The target is a DUF493 domain-containing protein from Flavobacteriales.

Target sequence: MLTFLKIYMDMIYICTKVMSLMNSKENPKKFYERFRGQLQTSQEWPGLYMFKFIVKSKSDQVEKLKKLFDKSQKEVSLVNSSKNTFQSLTIKIQMASPDEVIDIYKKVAKIHDVIIL

Starting minibinder sequence: QNDANRTLLKSKVRRARLGDSIATPIFSLYRFPDGSREVEQEVRFPADDGEPDVVRVRSPNSLIMLMMLQ

All structures and changes in binding described here are computed predictions, not measurements.

Problem: Should the binder with Phe45→Leu and Asp53→Leu bind the target worse than the starting design?

Solution: Yes, it is predicted to bind far worse, and both changes are dropped. The binder's Asp53 hydrogen-bonds to a target loop at Ser81, Ser82, Lys83 and Thr85, while Phe45 rests against the target's Ile54, Phe86 and Ile115. A leucine side chain cannot form those bonds and offers less surface than phenylalanine. Either loss could matter, but the new complex is too uncertain to show where the leucines sit.

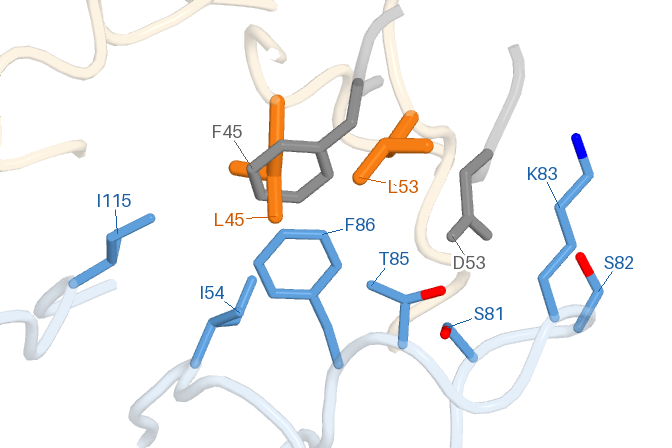
Asp53→Leu and Phe45→Leu, with old side chains in gray, new ones in orange, and target residues including Ile54, Ser82 and Phe86 in blue. Dashes in these pictures mark polar contacts in a single prediction; some don't hold up in repeat predictions, and the text doesn't count them.

Problem: How do Leu18→Val and Asp49→Asn change affinity for the target?

Solution: They are predicted to lower it, so neither is kept. In the binder's first strand, Leu18 reaches the target's Ile54, Val55, Lys56, Phe86, Asp113 and Ile115. The shorter valine misses Ile54 and Val55. In a binder loop, neutral Asn49 gives up a salt bridge to target Lys83. Reduced hydrophobic contact is a plausible cause, though the two changes are not separated.

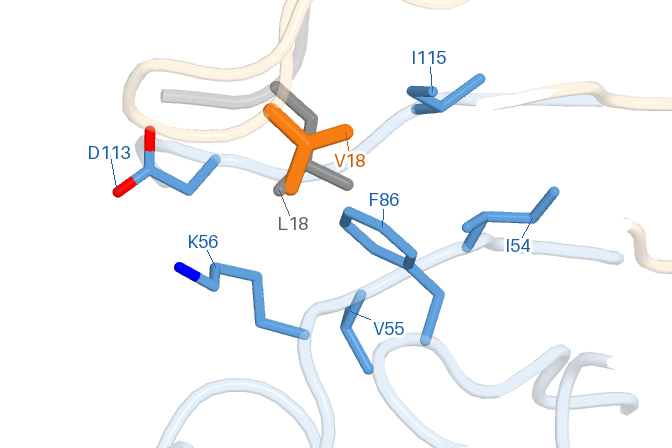
Leu18→Val beside target Ile54, Val55, Lys56, Phe86, Asp113 and Ile115.

Problem: What do Gly19→Pro and Val55→Ile do to affinity?

Solution: They leave predicted affinity about unchanged, and the starting design stays. Proline, which has no backbone NH, touches target Asp113 without the hydrogen bond made by the loop glycine. In the binder's fourth strand, Ile55 keeps contact with target Ser81 and adds Ile54, Gln87 and Ser88. The binder also shifts, taking its Arg14 away from target Leu21 and Asn23, so gains and losses may cancel.

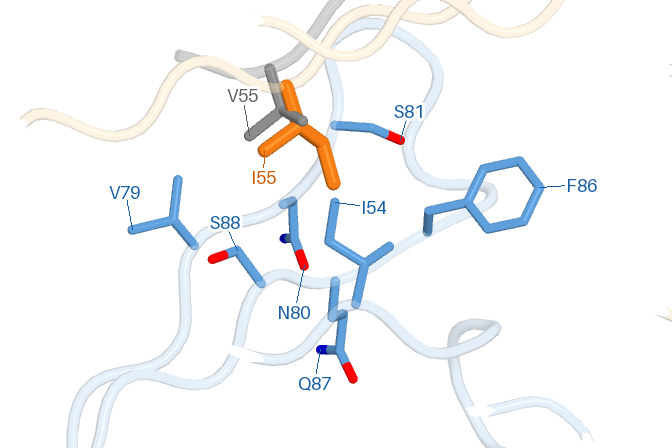
Val55→Ile among target Ile54, Ser81, Gln87 and Ser88.

Problem: Where does the design with Val43→Met and Val55→Met land relative to the best design so far?

Solution: Below it in predicted binding, so it is set aside. In the binder's third strand, Val43 touches target Ile54 and Leu117, whereas Met43 keeps only Ile54. The binder's Met55 reaches more of the target than valine does, but its Phe45 loses target Ile54. Long, flexible methionines may suit these strands less well than compact, branched valines.

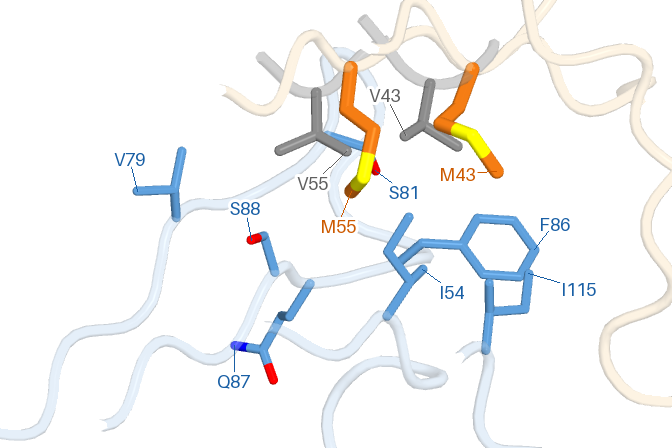
Val43→Met and Val55→Met near target Ile54, Ser81, Phe86 and Gln87.

Problem: Do Arg15→Glu and Leu18→Arg leave binding intact?

Solution: No, they impair predicted binding and are not kept. Binder position 15 gives up only a glancing contact with target Leu21. Arg18 hydrogen-bonds to the backbone of target Ile111 and lies against Asp113 and Val114, but leaves the patch around Ile54, Phe86 and Ile115. As with valine, uncovering hydrophobic surface that leucine covers is a likely cost.

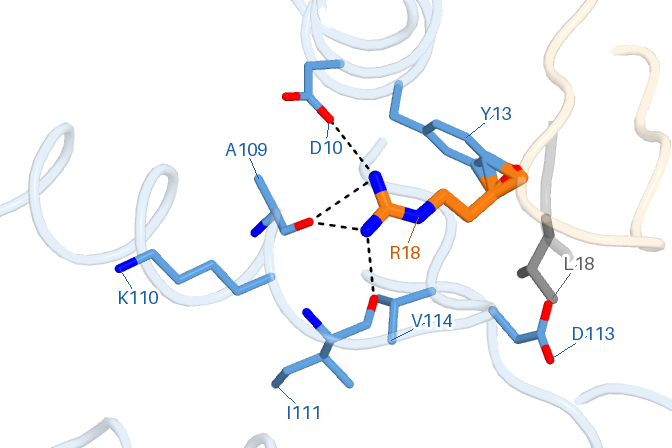
Leu18→Arg near target Ile111, Asp113 and Val114, with the old binder overlaid on the new placement.

Problem: Should the design with Arg15→Met and Asp53→Gln bind worse than the best design so far?

Solution: Yes, far worse by prediction, and it is discarded. The binder's Met15 makes no lasting contact. Gln53 still hydrogen-bonds to target Ser81 and Thr85, but loses aspartate's bonds to Ser82 and the Lys83 backbone. This suggests that the target loop prefers a short, negatively charged hydrogen-bond acceptor to a longer, neutral amide.

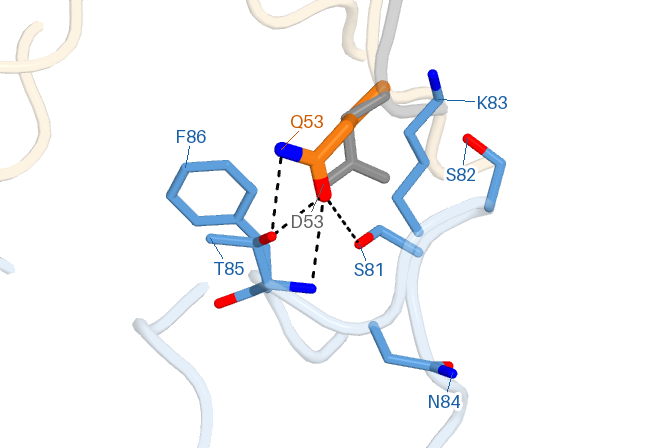
Asp53→Gln beside the target stretch from Ser81 to Phe86.

Problem: How do Gly19→Pro and Ser59→Glu change affinity?

Solution: They are expected to lower it sharply, so neither is carried forward. In the binder's fourth strand, Ser59 hydrogen-bonds to target Lys52. Glu59 has a backbone hydrogen bond with that lysine, touches target Met50 and forms a salt bridge with Lys92. However, the binder shifts, its Pro19 loses target Asp113, and its Arg14 loses target Leu21 and Asn23. Since Pro19 is tolerated alongside Ile55, the cause may be Glu59 or this particular pairing.

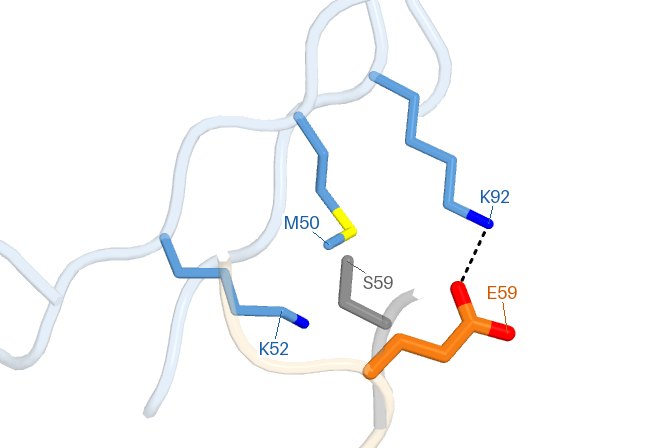
Ser59→Glu with target Met50, Lys52 and Lys92.

Problem: What do Glu51→Gln and Asn61→Thr do to affinity?

Solution: They leave computed affinity much the same, and neither is adopted. Both sit in binder loops. Position 51 only grazes target Lys83 with either side chain, and Thr61 loses asparagine's faint contact with target Met50. There seems to be little at stake in either change.

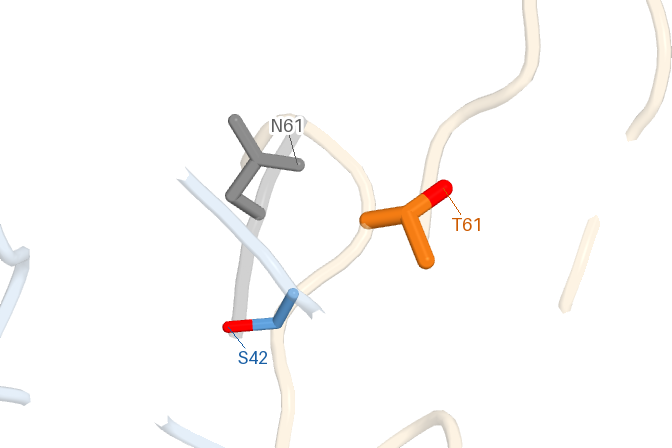
Asn61→Thr shown with target Ser42.

Problem: Where does the design with Arg15→Met and Phe27→Tyr land relative to the best design so far?

Solution: On par in predicted binding, so the starting design remains. In the binder's second strand, Phe27 lies against target Leu21 and Leu117, which the more polar tyrosine only brushes. Met15 again has no stable partner. Its tolerance here points to Asp53→Gln as the likelier cause of the earlier large drop.

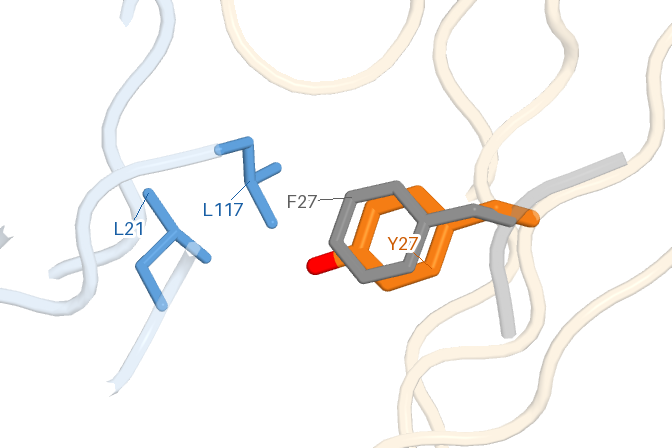
Phe27→Tyr with target Leu21 and Leu117.

Problem: Do Asp49→Gln and Met67→Ser leave binding intact?

Solution: Yes, modelled binding is essentially untouched, and the changes are not kept. Gln49 trades the salt bridge with target Lys83 for a backbone hydrogen bond. In the binder's helix, the small Ser67 loses target Met22 and only skims Gln38. New contacts from binder Asn61 to target Tyr49 and Met50 may compensate, and the salt bridge appears dispensable.

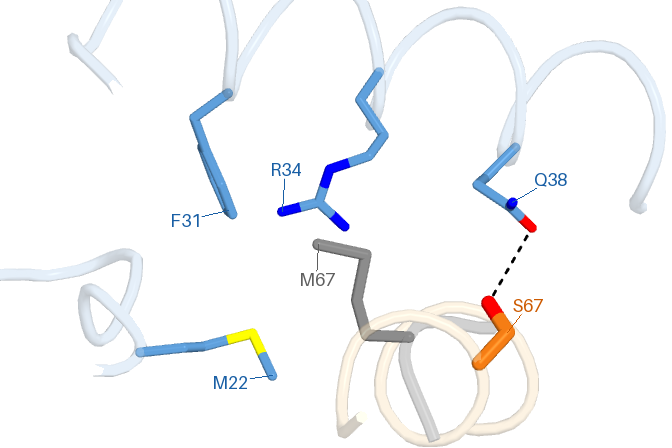
Met67→Ser with target Met22, Phe31, Arg34 and Gln38.

Problem: Should the design with Pro25→Ile and Asp49→Glu bind worse than the best design so far?

Solution: No, it is predicted to bind better and becomes the best design so far. In the binder's second strand, Pro25 hardly reaches target Leu21, whereas Ile25 sits against Leu117. Isoleucine offers a branched hydrophobic side chain and generally suits a strand better than proline. Glu49 replaces the salt bridge to target Lys83 with a backbone hydrogen bond. Neighboring contacts also rearrange, so neither change can take sole credit.

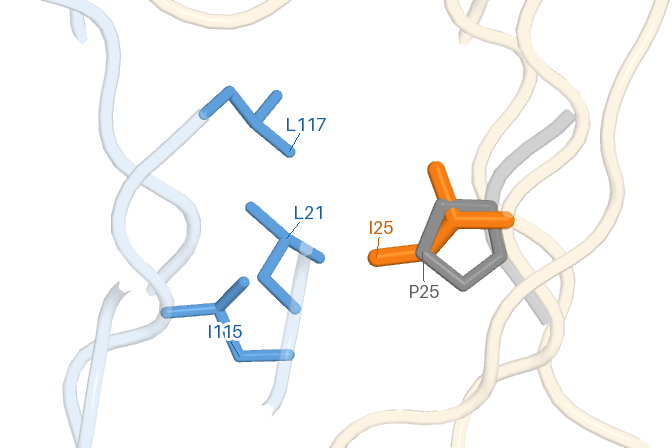
Pro25→Ile with target Leu21, Ile115 and Leu117.

Problem: How do Gln41→Ala and Ala47→Lys change affinity?

Solution: They are predicted to raise it, and both are carried forward. In the binder's third strand, Ala41 retains little of glutamine's contact with target Leu117, while binder Phe27 and Val57 gain contact with that leucine and Ile25 and Val43 lose it. In the binder loop, Lys47 touches target Lys83 as alanine does. These contacts do not clearly explain the gain.

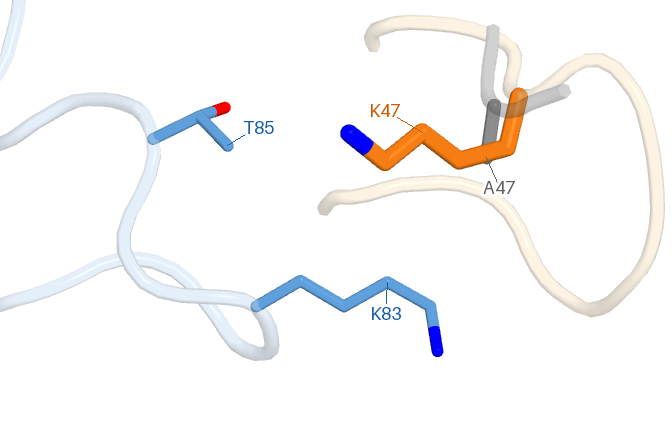
Ala47→Lys beside target Lys83 and Thr85.

Problem: What do Leu63→Pro and Ile64→Arg do to affinity?

Solution: They raise predicted affinity, and both join the best design so far. In the binder's helix, Leu63 touches target Phe35, Gln38 and Leu39. Pro63 gives up Phe35 but adds Ser42 and Tyr49. Arg64 keeps isoleucine's contacts with target Phe35, Tyr105 and Leu117 and adds Ile116, while binder Asn61 gains a hydrogen bond to the backbone of target Ser42. Proline is often comfortable near the start of a helix, and arginine's long stem can lie along hydrophobic groups, so either may contribute.

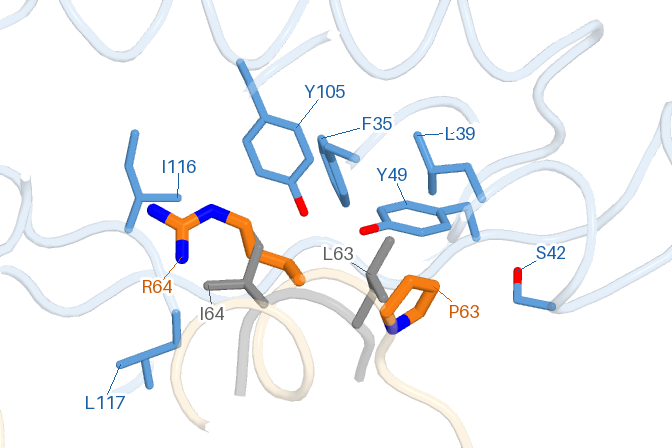
Leu63→Pro and Ile64→Arg among target Phe35, Leu39, Ser42, Tyr49, Tyr105, Ile116 and Leu117.

Problem: Where does the design with Val43→Met and Asp53→Asn land relative to the best design so far?

Solution: Below it in predicted binding, and both changes are dropped. Met43 keeps target Ile54 and Leu117 but exchanges Phe86 for Ile115. Asn53 is close to aspartate in size but lacks its charge, and it loses the hydrogen bonds to target Ser82 and the Thr85 backbone. This fits a preference for aspartate, although Met43 appears in another weaker design and may share the blame.

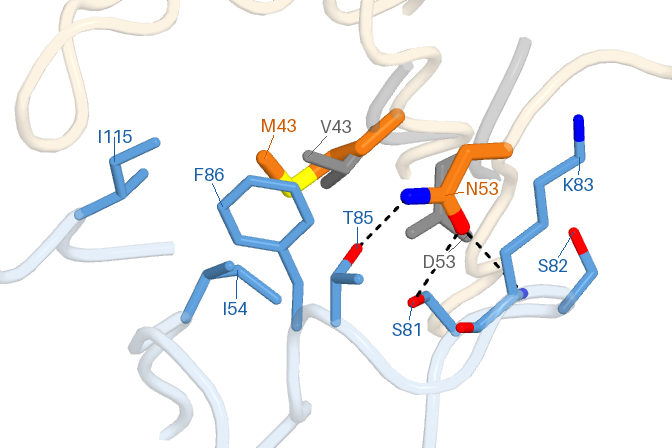
Asp53→Asn and Val43→Met with target Ile54, Ser82, Thr85, Phe86 and Ile115.

Problem: Do Ala23→Trp and Asp53→Trp leave binding intact?

Solution: No, they severely impair predicted binding and are discarded. In the binder's second strand, Ala23 only grazes target Ile115, while Trp23 covers Ile54, Phe86 and Ile115. Trp53 also finds broad contact, including target Ile54 and Phe86, but makes none of aspartate's hydrogen bonds. The binder shifts, and its Val54 loses backbone pairing with target Ser82. Added bulk apparently cannot replace this polar network.

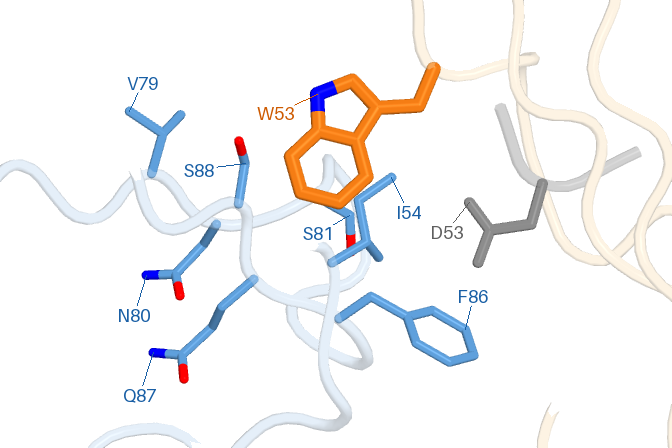
Asp53→Trp near target Ile54, Asn80, Ser81 and Phe86, with the old binder overlaid on the new placement.

Problem: Should the design with Arg17→Pro and Lys47→Thr bind worse than the best design so far?

Solution: No, it is predicted to bind about the same, and neither change is kept. In the binder's first strand, Arg17 brushes target Thr16 and Ile115, and proline keeps only the light touch on Ile115. Thr47 draws back from target Lys83 while binder Glu51 gains a backbone hydrogen bond to it. Lysine at binder position 47 therefore seems not to be essential.

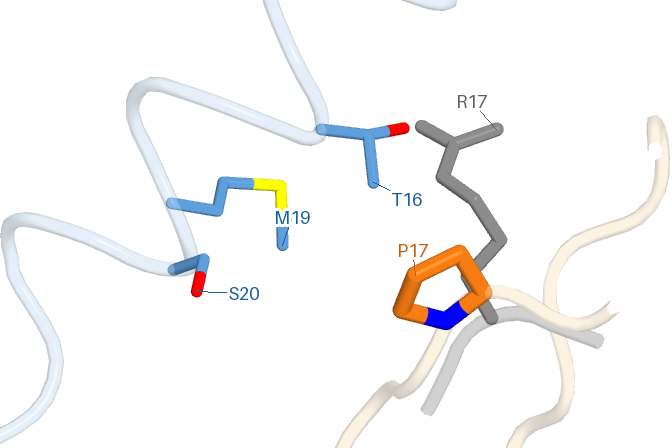
Arg17→Pro with target Thr16, Met19 and Ser20.

The best design overall carries Pro25→Ile, Gln41→Ala, Ala47→Lys, Asp49→Glu, Leu63→Pro and Ile64→Arg. It is predicted to bind far better than the start, with a confidently modelled interface.

Final sequence: QNDANRTLLKSKVRRARLGDSIATIIFSLYRFPDGSREVEAEVRFPKDEGEPDVVRVRSPNSPRMLMMLQ

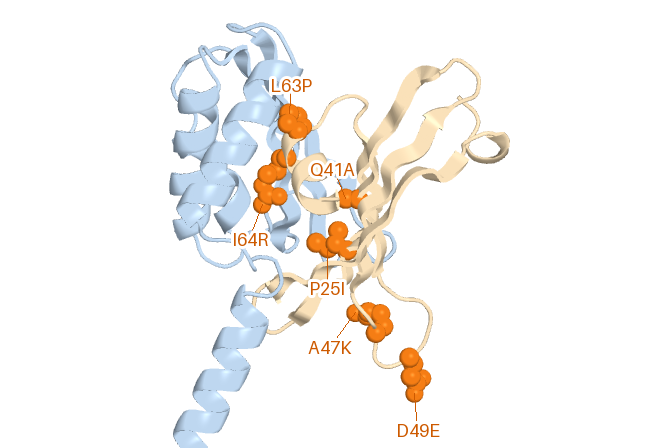
The whole final complex, with the target in pale blue, the binder in pale orange, and side chains that differ from the start as orange spheres.

The predictions favor a binder that meets the target's Ser81 to Thr85 loop with aspartate at position 53, supported by backbone pairing from position 54. Every design that replaces this aspartate fares worse, though each also carries a second change. Along the binder's strands, they favor hydrophobic side chains, with Leu18, Ile25, Val43 and Phe45 covering the target's Ile54, Phe86, Ile115 and Leu117. In the binder's helix, they favor Pro63 and Arg64 together, against the target surface that includes Phe35, Leu39, Tyr49 and Tyr105.

Binder positions 15, 17, 47, 49 and 51 appear more forgiving. The predictions argue against shortening or charging Leu18, placing methionine at 43, or pairing Pro19 with Glu59. They also suggest that a new salt bridge or a larger side chain is a poor trade when it comes with the loss of the hydrogen bonds that position the binder.